A histidine on a β-strand of the ribosome hibernation promoting factor from Gammaproteobacteria marks the site studied here. Beside that strand runs a helix rich in positively charged side chains, and a 68-residue minibinder is modelled against both. Nothing was tested in the lab: all structures and all effects on binding are computed.

Target sequence: MDLIITGQHIDISDAIKQYIEEKVQRVASHSEPIVSAHVVLHVEKSNNDAEITVTLSGAQIHARAQASDMYGAIDAMTEKLDAQLRKHKDRGVHHHQKDGGIKRILEES

Starting binder sequence: PREVTIPLVDENGNRATLIVDLDDDDLTYIYILEPGAERSEELQRLKREAIEYLREWARRERERAAAQ

Computed backbone of the complex, before any changes:
């Protein structure tokens, strides 16, 4: 997995780079293989923005978040990414299994 | 949670599917490309336009909810 971290008009500390690497690697450990990831960080006044574009085989996932500090923005961004990766993985499983009916029946009983 | 699925087709018949999480204020999305569509600049433009439209729609929904 190629991971690129870009700061738009900001310098990115080694601490922030390490934090992003750890969070993305943790999400990647339970997803389908990730070809590449590109994280973009920027700050306008007190608004910290983090966005990530993840490339899979035949798909791209994009997540964004804002927070009052950069660590918070990164946390929210990676939570959204994780949720979307899980949905994408489940989409393949549901398509192959055709088992949505059983789950719905149990919930209605 | 709400999602919208938007099929995209360019003038040459290249296809992609854009799935957007409407419950996310920043509209997290997945963009799925059919084989051969990877170099279509028209699909990239259509994707950007769709996301921009949905972001404007979401902004209006937040403003309407805040006014109630």
């Amino acid at each position: 997995m190629d991971l690129i971290i870009t700061g738009q008009h900001i310098d990115i500390s080694d601490a922030i780079k390490q934090y992003i690497e750890e969070k993305v690697q943790r999400v990647a450990s339970h997803s389908e293989p990730i070809v590449s990831a590109h994280v973009v960080l920027h700050v306008e006044k007190s608004n910290n923005d983090a966005e990530i574009t993840v490339t899979l085989s035949g798909a791209q996932i994009h997540a964004r978040a804002q927070a009052s500090d950069m660590y918070g923005a990164i946390d929210a961004m990676t939570e959204k990414l994780d949720a979307q990766l899980r949905k994408h993985k489940d989409r393949g499983v549901h398509h192959h299994q055709k088992d949505g009916g059983i789950k719905r029946i149990l919930e209605e009983s | 949670p709400r999602e919208v699925t938007i099929p995209l087709v360019d003038e040459n018949g290249n296809r992609a599917t854009l799935i957007v999480d409407l419950d996310d204020d920043d509209l997290t999305y997945i963009y799925i490309l059919e084989p051969g569509a990877e170099r279509s600049e028209e699909l990239q433009r259509l994707k950007r336009e769709a996301i921009e439209y949905l972001r404007e729609w979401a902004r209006r929904e937040r403003e309407r909810a805040a006014a109630q």

The histidine is the target's His62. In the starting model, the binder's third strand pairs with that part of the target, with backbone hydrogen bonds from Tyr29 to His62, Tyr31 to Gln60 and Leu33 to Gly58. The binder's Ile30 nestles among the target's Ala59, Ile61, Gln84 and His88, and its Ile19 rests against Arg91. Binder Glu3 forms a salt bridge with target Lys87, while binder Asp24 and Asp26 pair with target Lys80. Each design below is compared with the baseline, the best design so far, which at first is this starting sequence.

What does I32L do to the binder's third strand? The design ranks about level with the baseline and is set aside. Ile32 only grazes the target's Gly58, Ala59, His88 and Arg91, and leucine brushes the same residues apart from Arg91. The pose shifts, with binder Lys47 gaining a hydrogen bond to target Gln60 and binder Ile30 losing touch with Ala59. The two hydrophobic isomers appear interchangeable here.

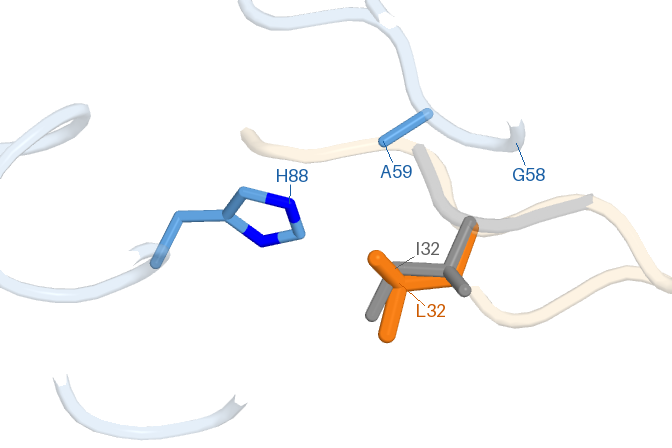
I32L beside target Gly58, Ala59 and His88, with the old binder laid onto the new pose, the old side chain in gray, the new one in orange and target residues in blue. Throughout, dashed lines are the polar contacts of just the one model drawn; the text follows the consensus of the predictions, so the two can differ.

How does L33R fare, one position along? Predicted binding is essentially unchanged, so leucine stays. Although the pose moves, arginine keeps the backbone hydrogen bond to target Gly58. That bond uses main-chain atoms, which probably explains why such different side chains serve equally well.

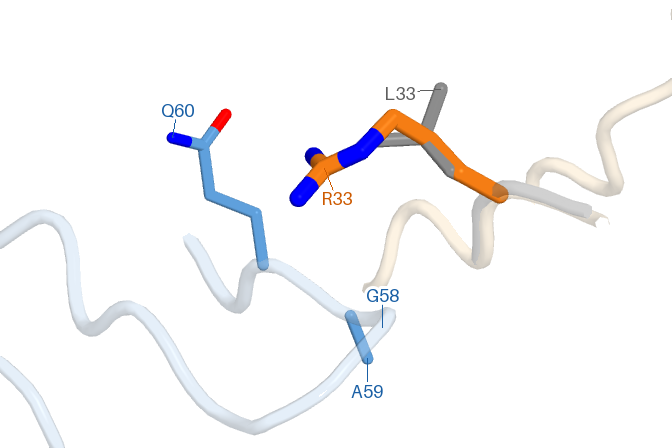
L33R with target Gly58, Ala59 and Gln60.

What happens with Y29Q, at the other end of the strand? This mutation is predicted to impair binding and is dropped. Tyr29 both hydrogen-bonds to the backbone of target His62 and lies against that residue. With glutamine, the model finds no reliable placement for the binder, so its contacts cannot be read. A flexible amide may be a poor substitute for a flat ring.

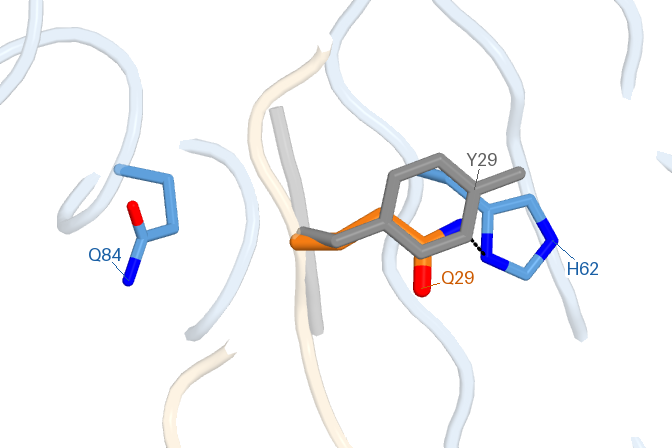
Y29Q with target His62 and Gln84.

What about R55W, on the binder's helix? The modelled interaction is about as strong as before, and the baseline stands. Arg55 sits near the target's Arg64, placing positive charges together. Tryptophan removes that pairing and leans against Arg64, and binder Lys47 gains a hydrogen bond to target Gln60. These changes look favorable, so the contacts do not explain the lack of gain.

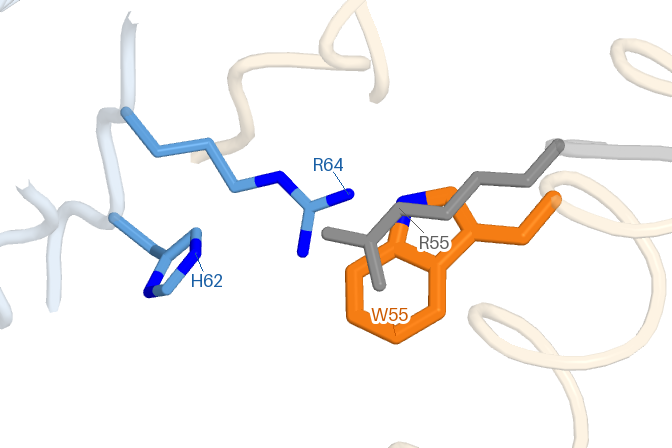
R55W with target His62 and Arg64.

How does Y29H compare? It is predicted to bind better and becomes the baseline. Like tyrosine, histidine holds the backbone bond to target His62 and lies against it. The smaller aromatic ring may fit its neighbor more comfortably. The bond from binder Lys47 to target Gln60 also appears, but it did so in designs that gained nothing, making it a doubtful explanation.

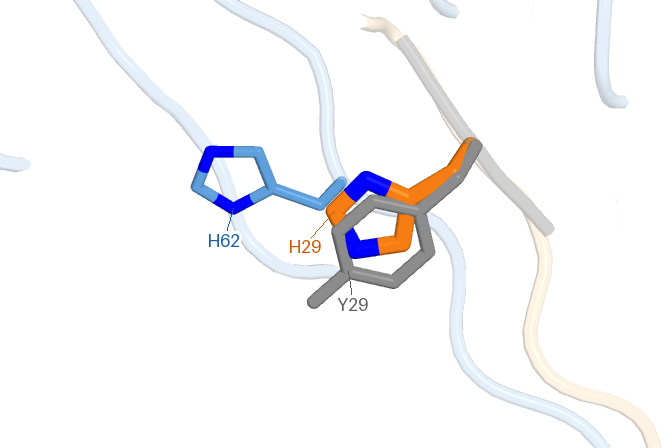
Y29H beside target His62, with the old binder laid onto the new pose.

What follows from adding I32E? The design ranks far worse and is discarded. In this baseline, Ile32 rests against the target's His88. Glutamate keeps that contact and adds a salt bridge to target Arg91. The likely cost is placing a charge where a hydrophobic side chain sat, since giving up surrounding water can outweigh the reward of an ion pair.

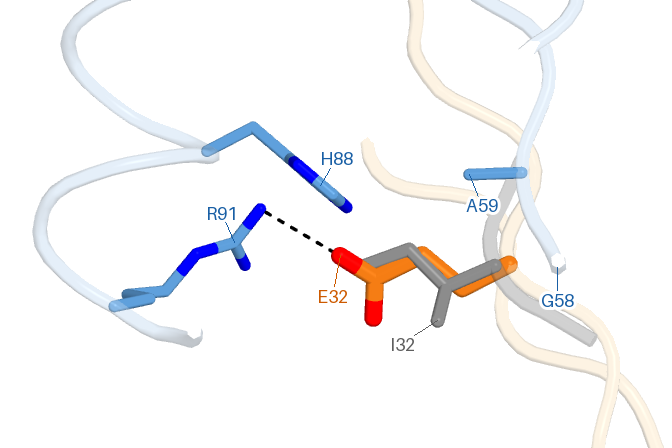
I32E with target Gly58, Ala59, His88 and Arg91.

What is the effect of P7I, in the binder's first strand? It underperforms in silico, so proline remains. Neither residue makes a lasting contact with the target, and the interface offers no explanation. Proline restricts the backbone and may help the binder hold its shape.

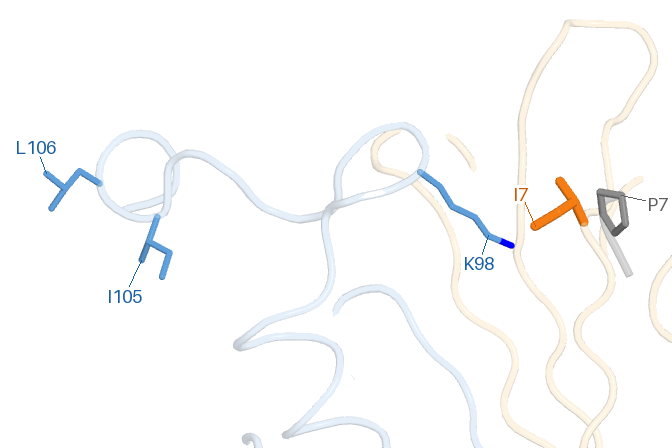
P7I with target Lys98, Ile105 and Leu106.

And P7E, at the same position? The modelled interaction gets weaker, and the mutation is not kept. Glutamate has no persistent target contact either, but the pose shifts and binder Lys47 loses its bond to target Gln60. With both a hydrophobic and a charged replacement falling short, an indirect role for proline itself is plausible.

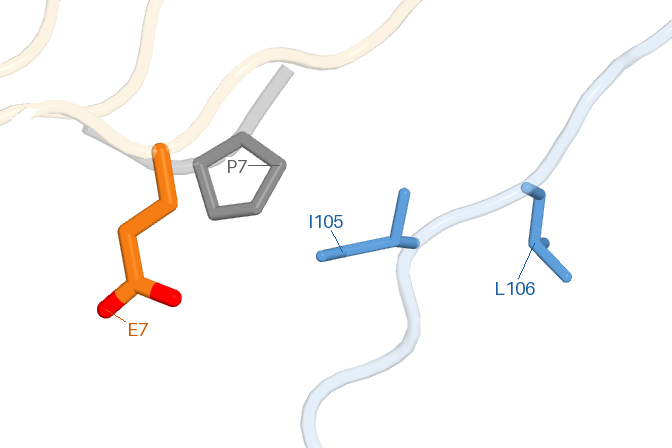
P7E with target Ile105 and Leu106.

Where does E3Q leave the design? It is predicted to bind worse and is rejected. Glu3, in the binder's first strand, forms a salt bridge with target Lys87, whereas glutamine, similar in size but neutral, only skims that lysine. Binder Ile32 gains contact with target Arg91, evidently too little to compensate. The negative charge seems to be what counts.

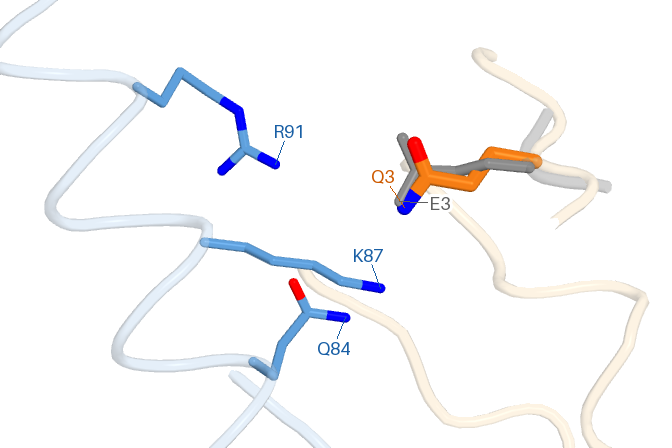
E3Q with target Gln84, Lys87 and Arg91.

How does H29L perform? It ranks far worse, and histidine stays. Leucine preserves both the backbone bond and the contact with target His62. Salt bridges even appear from binder Glu3 to target Arg91 and from binder Arg55 to target Glu51, and binder Ile30 gains contact with Gln84. These contacts do not account for the drop. Taken together, histidine, tyrosine, glutamine and leucine suggest that His62 prefers an aromatic ring as its neighbor.

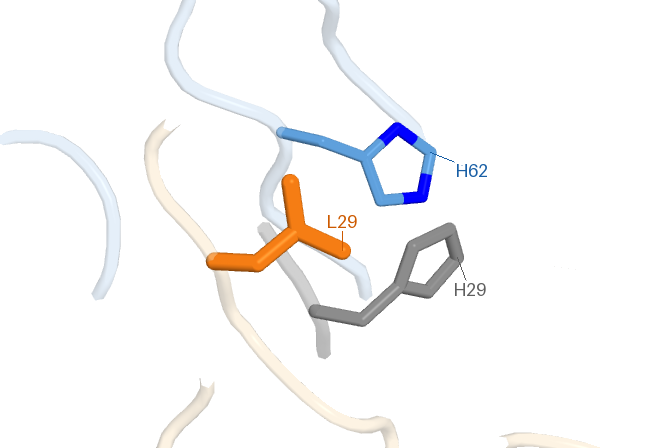
H29L with target His62.

What does Y31L bring to the middle of the third strand? It is predicted to improve binding greatly and joins Y29H in the baseline. Both tyrosine and leucine hydrogen-bond to the backbone of target Gln60 and sit against that residue. The bond from binder Lys47 to Gln60 disappears, so it is apparently dispensable. The contacts leave the gain unexplained, though a more compact side chain may let the strands settle together more easily.

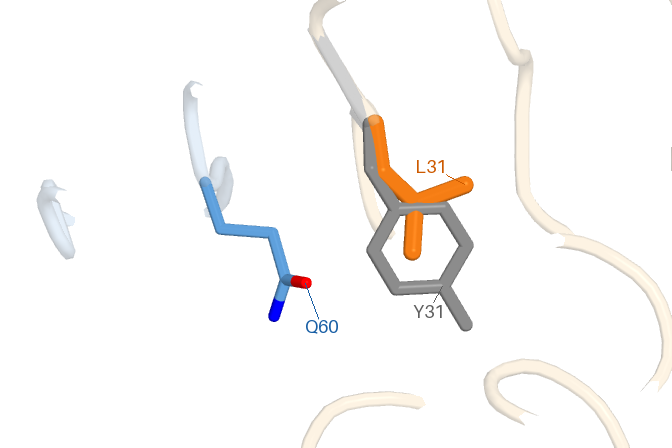
Y31L with target Gln60.

Does D26E, in the loop before that strand, make a difference? The ranking hardly moves, and aspartate is retained. Asp26 now lies against target Arg64 and forms salt bridges with both it and Lys80. The longer glutamate keeps the interactions with Arg64 but loses the bridge to Lys80. That loss may be cheap because binder Asp24 also pairs with the lysine.

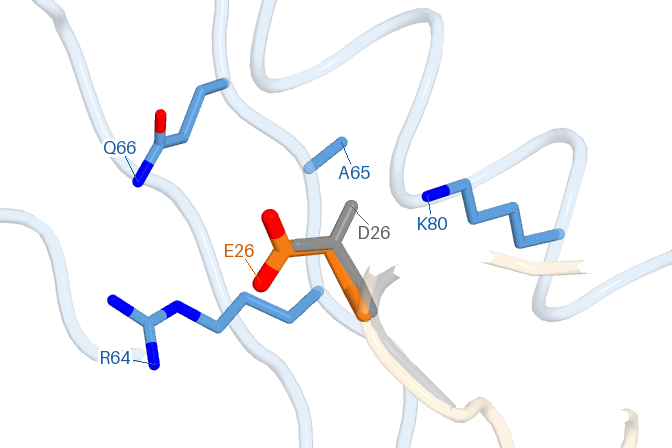
D26E with target Arg64, Ala65, Gln66 and Lys80.

What comes of I32H? The design is predicted to bind worse and is left behind. Where isoleucine rests against target His88, histidine makes only glancing contact with Gly58, Ala59, His88 and Arg91. A flat, polar ring probably fills this space less well than a branched hydrocarbon, even with a target histidine next door.

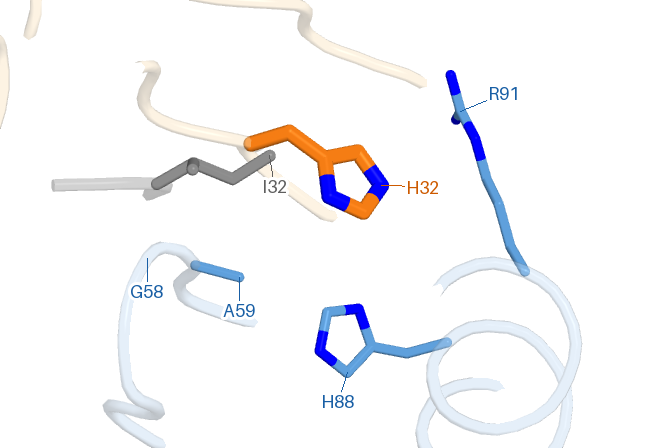
I32H with target Gly58, Ala59, His88 and Arg91.

How does T28A play out, just ahead of the third strand? It outperforms the baseline in silico and is carried forward. Thr28 presses against the target's Ala63 and Gln84, while alanine touches these and His62 only lightly. Less contact comes with a better prediction, perhaps because threonine crowds the spot or partly buries its hydroxyl group.

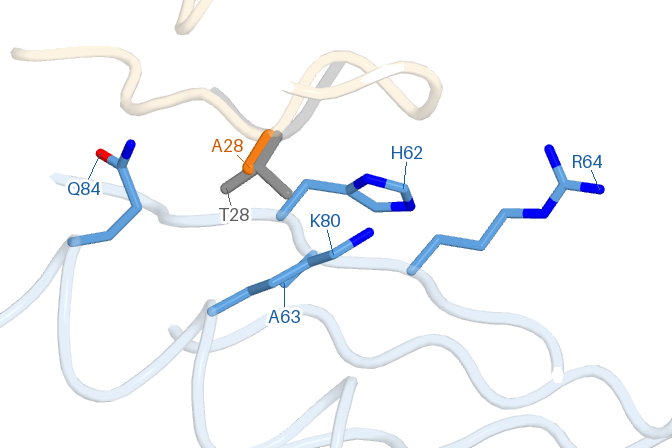
T28A with target His62, Ala63, Arg64, Lys80 and Gln84.

What changes with E3D? Predicted binding holds about steady, so Glu3 stays. The shorter aspartate still forms the salt bridge with target Lys87, although binder Asp26 loses its bridge to target Arg64. Set beside E3Q, this suggests that charge matters more than length at position 3.

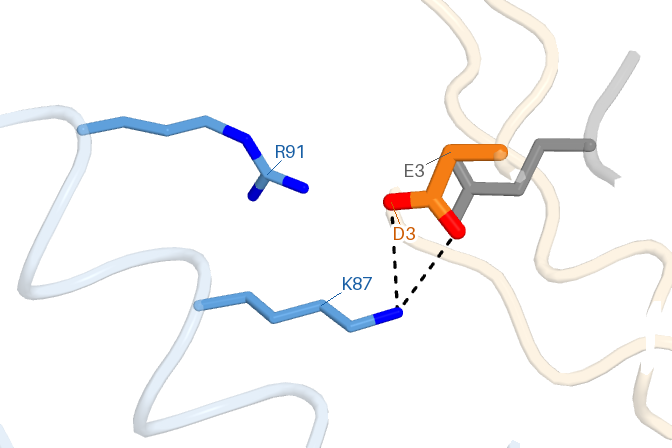
E3D with target Lys87 and Arg91.

What does I32Q do? The modelled interaction gets much weaker, and the baseline is unchanged. Isoleucine lies against target His88, but with glutamine the binder's position is too uncertain to assign contacts. The result fits the pattern at position 32, where leucine is tolerated and each polar replacement tested, charged or not, ranks worse.

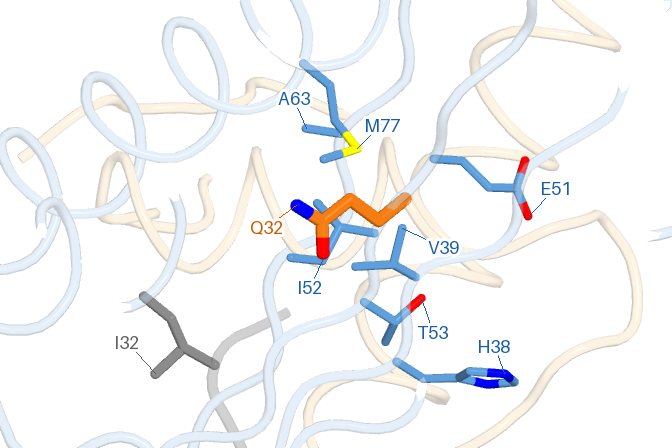
I32Q laid onto the earlier design's pose, with target His38, Val39, Glu51, Ile52, Thr53, Ala63 and Met77.

The best design overall carries T28A+Y29H+Y31L. It is predicted to bind far better than the starting design, and its interface is modelled with confidence.

Final binder sequence: PREVTIPLVDENGNRATLIVDLDDDDLAHILILEPGAERSEELQRLKREAIEYLREWARRERERAAAQ

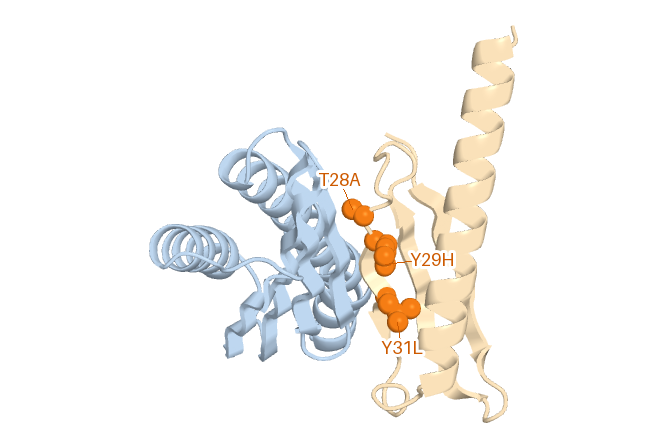
The whole final complex, with the target in pale blue, the binder in pale orange and the side chains that differ from the start as orange spheres.

For this target, the predictions favor a binder strand whose positions 29, 31 and 33 pair through the backbone with the target's His62, Gln60 and Gly58. Position 29 does best with an aromatic ring, histidine ahead of tyrosine. Position 31 prefers leucine to tyrosine, position 33 accepts leucine or arginine, and a small alanine suits position 28. Between these, binder Ile30 covers target Ala59, Ile61 and His88, and position 32 calls for an aliphatic side chain beside His88. Binder Ile19 adds contact with target Arg91, though neither it nor Ile30 was varied.

Around that strand, the models favor an acidic residue at binder position 3 facing target Lys87, and they retain the acidic loop residues 24 and 26 near target Lys80 and Arg64. They argue against polar or charged side chains at 32, leucine or glutamine at 29, neutralizing position 3 and replacing Pro7. An extra salt bridge or hydrogen bond is not, by itself, a reason to expect stronger binding here.